The target was a shikimate dehydrogenase family protein from Acidaminococcus.

Target sequence: MGFDRMLQAAGISLTGKRVTVLGNGGAAKAVLQVVADRKAETVQILSRHPQQAKESLQHFLAQRPDARVRLYAEAQPGSQVVINTTPVGMFPKVGVSPVPADFTVGAEAAVDIIYNPREPQFLADARKNGAKTCNGLYMLVAQAVVSEEIWQGKALDPALIPAIMKQLEETFHG

Starting minibinder sequence: LAELFLELFEFFRSVAGDDGSDYSEEFFEVFLEILALIREETGSDDLADERASYIRRLWRELR

Computed backbone of the complex, before any changes:
Amino acid sequence: MGFDRMLQAAGISLTGKRVTVLGNGGAAKAVLQVVADRKAETVQILSRHPQQAKESLQHFLAQRPDARVRLYAEAQPGSQVVINTTPVGMFPKVGVSPVPADFTVGAEAAVDIIYNPREPQFLADARKNGAKTCNGLYMLVAQAVVSEEIWQGKALDPALIPAIMKQLEETFHG
Amino acid sequence: LAELFLELFEFFRSVAGDDGSDYSEEFFEVFLEILALIREETGSDDLADERASYIRRLWRELR
């Protein structure tokens, strides 16, 4: 839900794209459901434990049997959108990325669920490679807005999302 | 509404990493701060403490 709003706001399309998702936990499950719903052309999932990943992601893999789960060392390059769902690079363990800096060469977009720091190393590398980057703060704020819309019984101004993000980013490292 | 929060809280817990680090509390507390900011911006102050207590109770029960 909030992830969808983030993609729309950032102008990131998954439809017909080659997509890599980093990680195999619940955050990866949520992201992968959107990847399937938006009909990505190909899906690569990178994990440190591919057998565990295949088990935890079996619902998604049933929907997309063409998806490939790989070790990071076996990653295939050339994805147009790369999405990090791991905590690698999150404060306080900053300055590290789950993939080599050149993994996002040629990518059109990179997304990280991390929001602290504002630009994790993964996104810094992708930006230097020319990709559009987006951290996870928009998604988190969008989820909060949806919750308040339900509680208040009315639609809220979408301009709230960037306004709240600005206030919060002043408190984060990076 | 409860289903929405449980899905979101499971998402928070899933960031708690492979290395045993637990970042879920940080995500949860920032989420509560965001809710408070939204209510301040929209002028909705009613039931603020009750909503926060409800959300914290759900979070504790999920953990």

All structures and binding effects described here were computed, not measured in a laboratory.

## Trial 1

Leu1Glu, Leu8Ser and Ile38Val appeared to have little effect on predicted binding. The shorter Val38 kept target Val145, Glu148 and Ile164 but no longer reached Ala144. Glu1 gave up most of leucine's contact with target Ile150 and Trp151, while Ser8 gained a hydrogen bond to target Gln143, possibly offsetting the losses. The starting design remained the parent sequence, the best so far and the basis for the next trial.

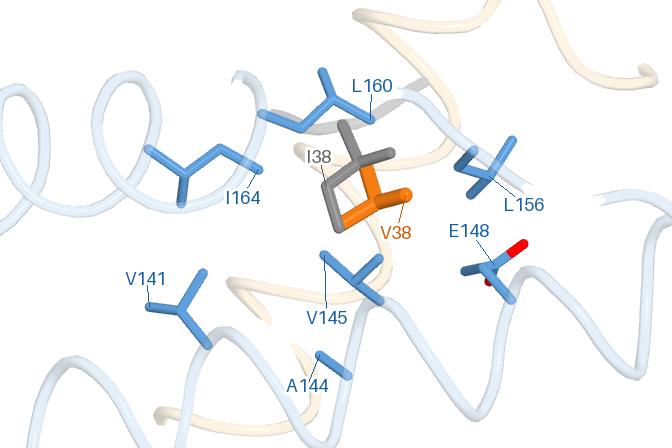
Ile38Val with target residues including Ala144, Val145 and Ile164; the old side chain is gray, the new one orange and the target's residues blue. Only one of the repeated predictions is pictured each time, with dashes for its possible hydrogen bonds; the discussion ignores those that don't recur across predictions.

## Trial 2

Val30Asp, Glu41Arg and Ser44Glu were predicted to favor complex formation. Asp30 traded contact with target Leu140 for a hydrogen bond to Tyr115. Arg41 lay against target Leu160 and Ile164 and hydrogen-bonded to Gln167, an arrangement suited to its long aliphatic stem and polar tip. Glu44 made fuller contact with target Gln152. All three mutations were carried forward, their individual contributions unresolved.

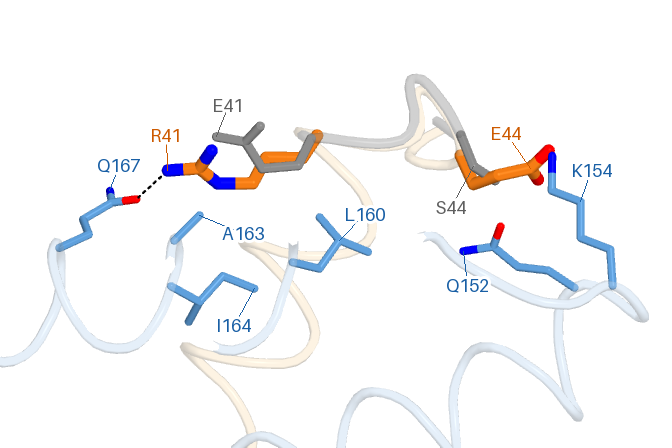
Glu41Arg and Ser44Glu with target Gln152, Leu160, Ile164 and Gln167.

## Trial 3

With Leu4Asn and Glu44Lys, the modelled affinity stayed about where it was. Leu4 had only grazed target Ile150, whereas Asn4 rested against it and hydrogen-bonded to target Ser147. Lys44 still met target Gln152 despite the charge reversal, suggesting some tolerance at this loop position. Neither mutation was kept.

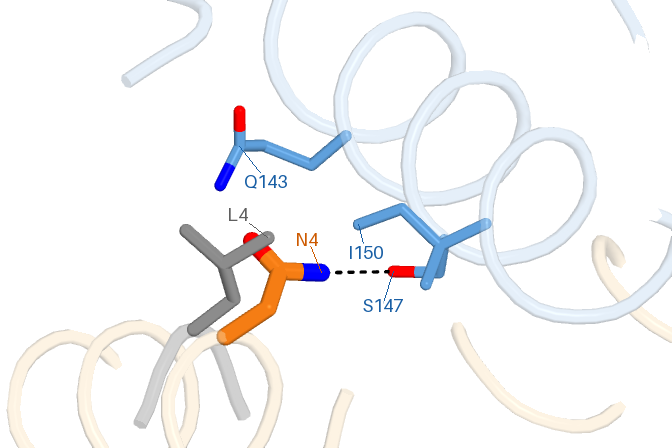
Leu4Asn with target Gln143, Ser147 and Ile150.

## Trial 4

The interface with Glu26Thr, Ile34Leu and Thr42Ile was predicted to be worse than that of the parent sequence. Ile42 lacked threonine's hydroxyl and lost the hydrogen bond to target Gln152. Leu34 no longer reached target Ile164, and binder Leu37 lost target Ile164 and Leu168, so the altered branching may have disturbed packing along helix 2. The mutations were discarded.

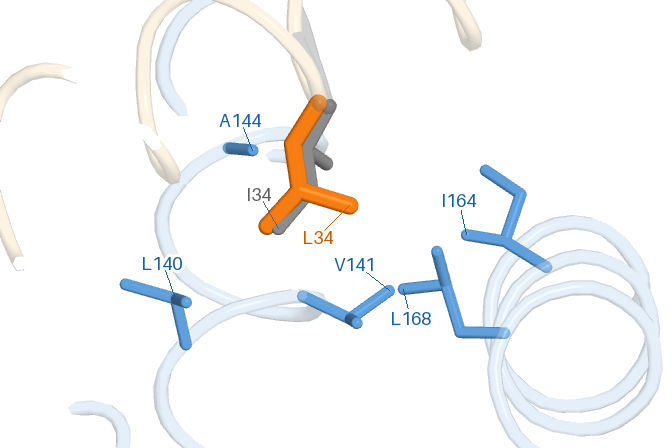
Ile34Leu with target Leu140, Val141, Ala144, Ile164 and Leu168.

## Trial 5

For Phe11Lys and Gly17Val, binding was expected to hold. Phe11 had contacted target Met1, Ala27, Ala30, Ile113 and Met139, whereas Lys11 met only target Gly26 and Ala30. Val17 made no lasting contact. The contacts did not explain why losing the ring was tolerated. The parent sequence was retained.

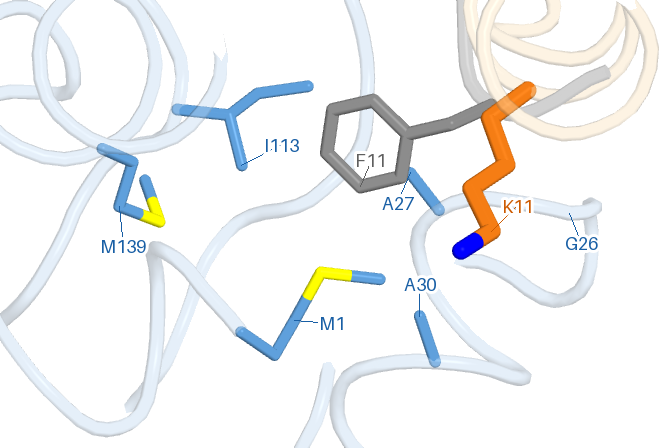
Phe11Lys with target Gly26, Ala30, Ile113 and Met139.

## Trial 6

For Phe11Ser and Thr42Trp, the prediction was weaker binding. The small Ser11 only brushed target Gly26 and Ala27, vacating the ring's hydrophobic site. Trp42 spread over target Ala155, Leu156, Asp157 and Leu160 but forfeited the hydrogen bond to Gln152. Binder Phe5 also lost target Ser147 and Trp151. The added bulk apparently did not compensate, and neither mutation was kept.

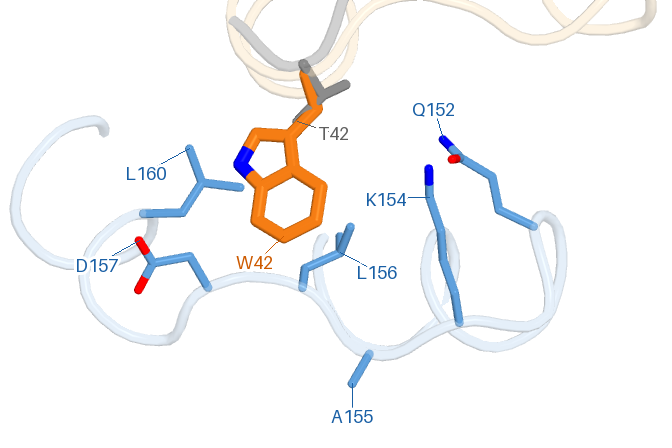
Thr42Trp with target Gln152, Ala155, Leu156, Asp157 and Leu160.

## Trial 7

Phe27Leu, Asp30Leu and Glu33Leu appeared to leave computed binding about the same. Leu27 kept target Tyr115 but lost Met90. Leu30 exchanged the hydrogen bond to target Tyr115 for added nonpolar contact with Leu140, Leu168 and Phe172, perhaps balancing that loss. Binder position 33 stayed peripheral. The parent sequence was unchanged.

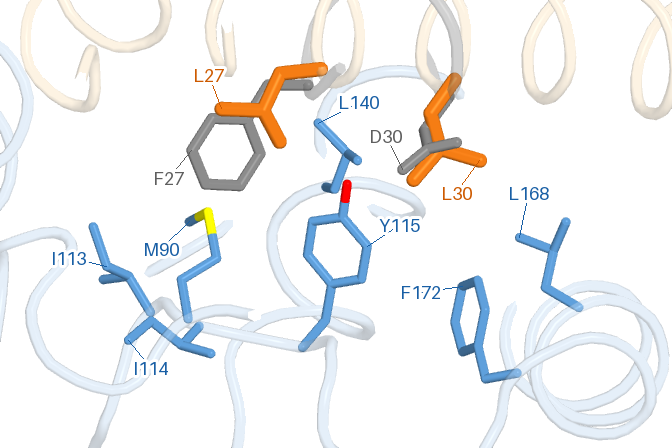
Asp30Leu and Phe27Leu with target Met90, Tyr115, Leu140, Leu168 and Phe172.

## Trial 8

Leu4Pro and Ile34Thr favored complex formation in the model. Pro4 settled against target Ser147 and Ile150, where leucine had made little contact; proline is often accommodated at the start of a helix. Thr34 retained isoleucine's beta branching and its contacts with target Val141, Ala144 and Leu168, but lost Leu140 and Ile164. Neither mutation was tested alone, and both entered the parent sequence.

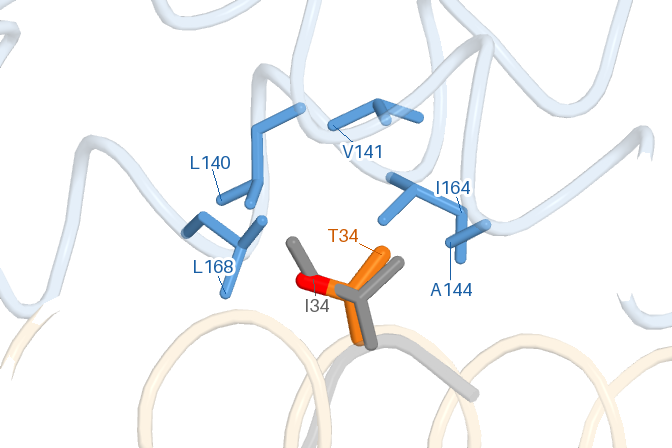
Ile34Thr with target Leu140, Val141, Ala144, Ile164 and Leu168.

## Trial 9

With Ser14Gly and Thr34Val, the predicted affinity was essentially unchanged. Gly14 lost serine's hydrogen bonds to the backbone of target Gly26 and Ala27. Val34, similar in shape to threonine, kept target Val141 and Ala144 and exchanged Leu168 for Leu140, suggesting that the hydroxyl was dispensable there. Neither mutation was adopted.

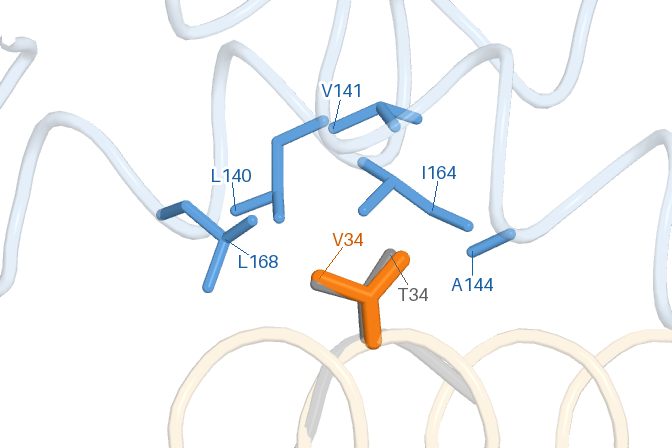
Thr34Val with target Leu140, Val141, Ala144 and Leu168.

## Trial 10

The interface with Leu1Ser, Glu7Asp and Leu8Phe was computed to be better than that of the parent sequence. Direct contacts offered little explanation: position 1 stayed off the target, Asp7 grazed target Met1 and Gln143, and Phe8 touched target Gln143 less than leucine had. The benefit may have been indirect, since binder Pro4 gained target Trp151, and binder Phe11 gained target Val31 and a backbone hydrogen bond with Ala27. All three mutations were carried forward.

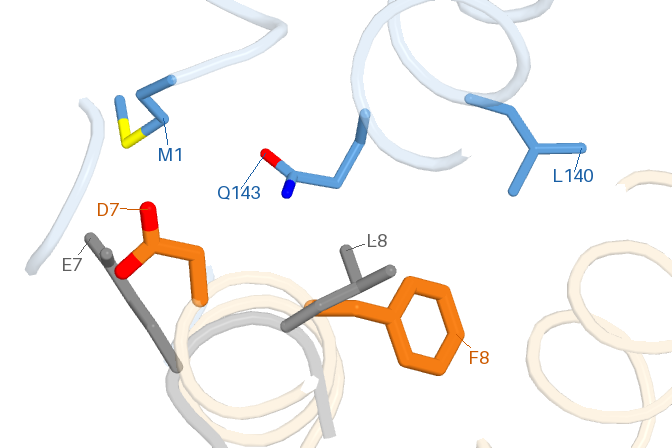
Leu8Phe and Glu7Asp with target Met1, Leu140 and Gln143.

## Trial 11

For Phe27Leu, Arg39Ala and Glu40Arg, binding was expected to fall. Leu27 kept target Met90 and Tyr115 but lost Ile113. Ala39 could not form arginine's salt bridge with target Glu148, and Arg40 made no stable contact, so moving the positive charge one position along did not restore the pairing. The parent sequence was retained.

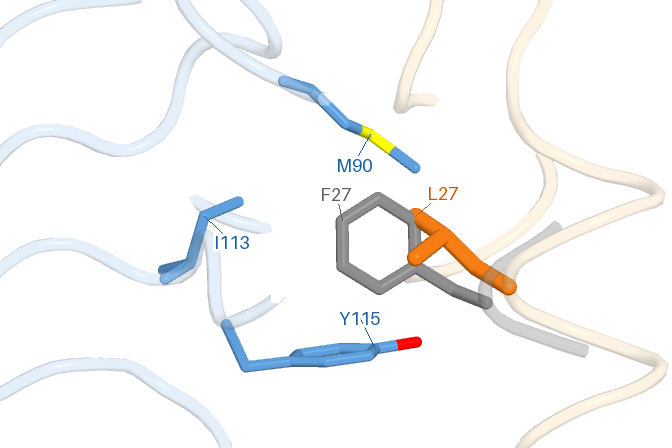
Phe27Leu with target Met90, Ile113 and Tyr115.

## Trial 12

For Ser14Gly and Glu26Arg, the predicted result was poorer binding. Arg26 kept target Met90 and added a hydrogen bond to the backbone of Phe91, while binder position 14 remained marginal. Binder Glu33 lost target Leu168, but the contacts gave no clear reason for the decline. Both mutations were discarded.

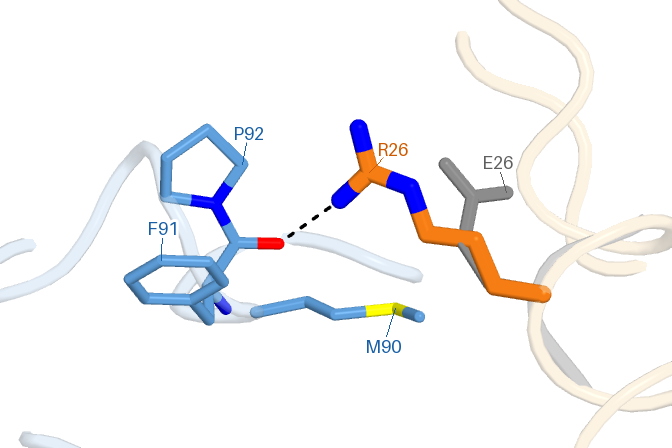
Glu26Arg with target Met90, Phe91 and Pro92.

## Trial 13

Ser14Gly, Phe27Leu and Ala48Phe appeared to impair modelled binding. Leu27 again lost target Ile113, Gly14 made only glancing contact, and Phe48 did not engage the target. Binder Pro4 and Phe11 lost their backbone hydrogen bonds to target Ser147 and Ala27, respectively, suggesting that helix 1 sat less well. None of the mutations was kept.

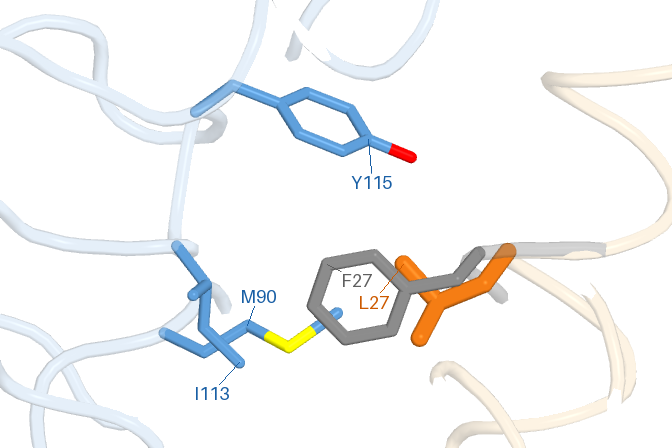
Phe27Leu beside target Met90, Ile113 and Tyr115.

## Trial 14

Phe11Leu, Phe31Gly and Glu44Asn were predicted to disfavor complex formation. Leu11 did not reach target Val31, Ile113 or Met139. Gly31 removed a ring that had covered target Leu140, Gln143 and Ala144, and may also have destabilized helix 2. Asn44 hydrogen-bonded to target Gln152 but lost the salt bridge with Lys154. Any of these could have contributed, and the parent sequence stood.

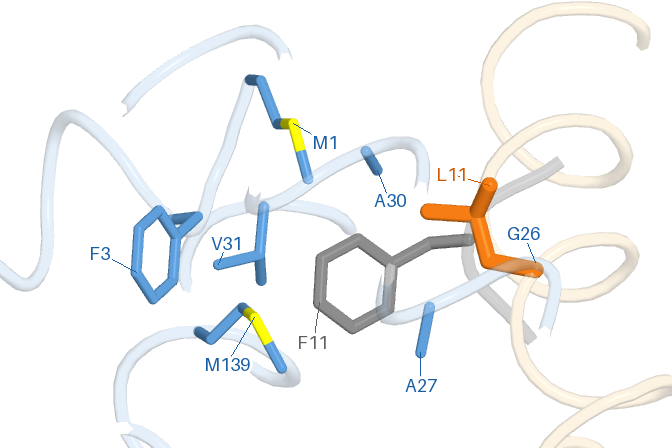
Phe11Leu with target Gly26, Ala27, Ala30, Val31 and Met139.

## Trial 15

With Phe5Tyr, Phe27Pro and Ile55Met, the computed affinity fell sharply. Tyr5 and Met55 both preserved contact with target Trp151. Pro27, however, surrendered most of the ring's packing against target Met90, Ile113 and Tyr115. Because proline lacks a backbone amide hydrogen, distortion of helix 2 was a plausible cause, though it was not isolated. The mutations were rejected.

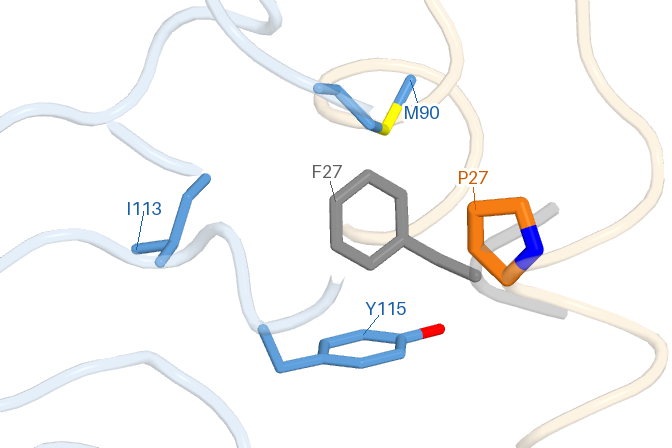
Phe27Pro with target Met90, Ile113 and Tyr115.

## Trial 16

The modelled interface with Val15Phe, Glu44His and Arg51Phe was worse than that of the parent sequence. Phe15 extended from target Pro87 to Thr85, Thr86 and Ile113, and Phe51 kept target Trp151 while adding Glu148. However, His44 lost the salt bridge with target Lys154, and binder Pro4 lost target Trp151 and its hydrogen bond to Ser147. These losses may have outweighed the extra aromatic contact, and nothing was carried forward.

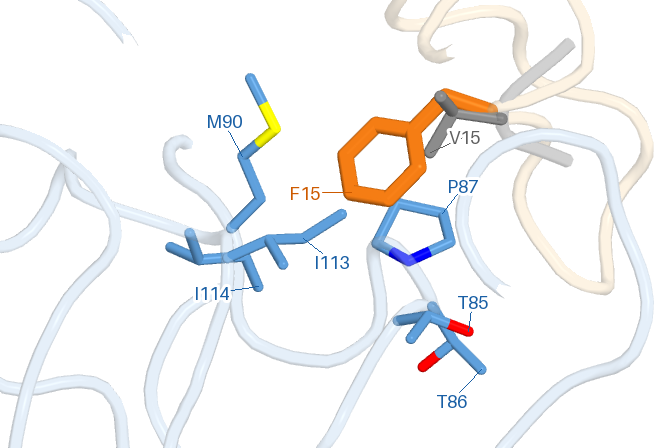
Val15Phe with target Thr85, Thr86, Pro87 and Ile113.

## Trial 17

For Phe5Glu, Leu35Asn and Arg51Met, the prediction was much weaker binding. Glu5 lost phenylalanine's contact with target Trp151, and Asn35 lost leucine's contact with target Ala144. Met51 still met target Trp151, but binder Pro4 no longer did. Placing polar groups where hydrophobic side chains had covered this target helix was probably costly. The parent sequence was retained.

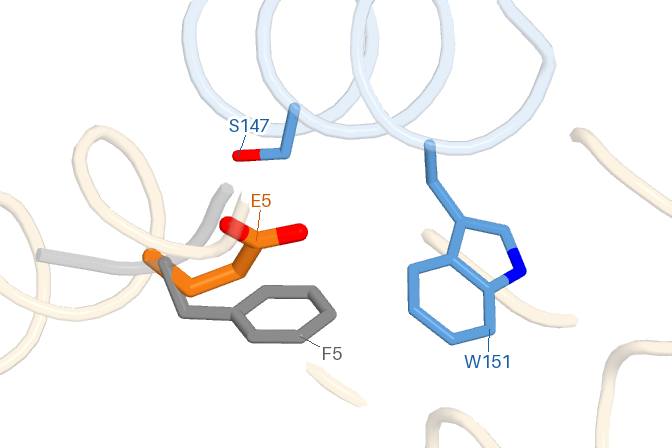
Phe5Glu with target Ser147 and Trp151.

## Trial 18

Glu26Arg, Phe27Ala and Arg41Lys appeared to have little effect on predicted binding. Lys41, also long and positively charged, reproduced arginine's contacts with target Leu160, Ile164 and Gln167. Binder Ala27 lost most of the ring's packing, while Arg26 hydrogen-bonded to the backbone of target Phe91. New contacts from binder Phe12, Ser14 and Val15 may have compensated for the missing ring. The mutations were not adopted.

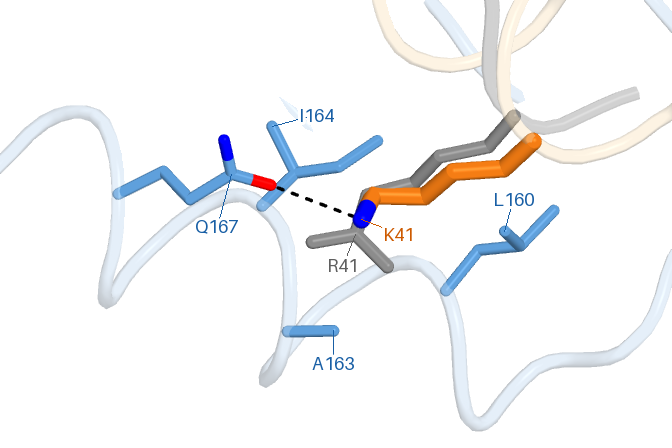
Arg41Lys with target Leu160, Ala163, Ile164 and Gln167.

## Trial 19

Phe11Leu and Glu26Arg were predicted to strongly disfavor complex formation. Leu11 retained only target Ala30, losing the other hydrophobic contacts and the backbone hydrogen bond with target Ala27. Arg26 left target Met90 and merely grazed Tyr115. Binder Pro4 and Phe12 also lost contacts, suggesting a wider loosening of helix 1. Neither mutation was kept.

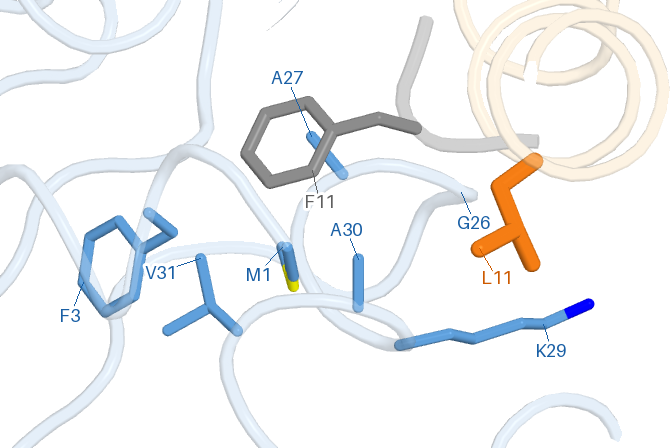
Phe11Leu with target Gly26, Ala27, Ala30 and Val31.

## Final design and target preferences

The best design came from trial 10 and carried Leu1Ser, Leu4Pro, Glu7Asp, Leu8Phe, Val30Asp, Ile34Thr, Glu41Arg and Ser44Glu. It was predicted to bind far better than the starting design, with a confidently modelled interface.

Final sequence: SAEPFLDFFEFFRSVAGDDGSDYSEEFFEDFLETLALIRERTGEDDLADERASYIRRLWRELR

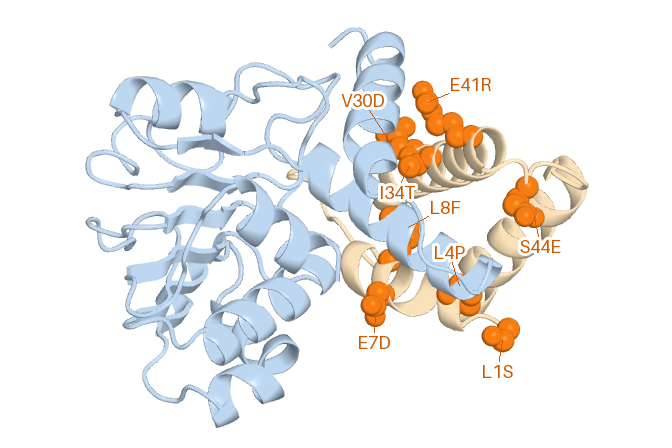
The final complex, with the target pale blue, the binder pale orange and side chains that differ from the start as orange spheres.

The predictions favored hydrophobic coverage of the target helix spanning Met139 to Trp151, supplied by binder Pro4, Phe5, Phe31, Leu35 and Ile38. At binder position 34, a compact beta-branched threonine or valine suited target Val141 and Ala144. Phenylalanine was the safest choice at binder position 11, against target Ala27, Ala30 and Val31, and at position 27, against target Met90 and Tyr115, although some combinations tolerated losing either ring.

Around this core, the favored designs used polar partners: binder Asp30 for target Tyr115, Arg39 for target Glu148, Thr42 for target Gln152, arginine or lysine at 41 for target Gln167, and Glu44 for target Lys154. Leucine at 30 and lysine at 44 were also tolerated in combination.

The predictions argued against proline at binder position 27, glycine at 31, leucine or serine at 11, glutamate at 5 with asparagine at 35, and larger hydrophobic residues at 42. Because every trial combined mutations, these preferences remained inferences about individual positions.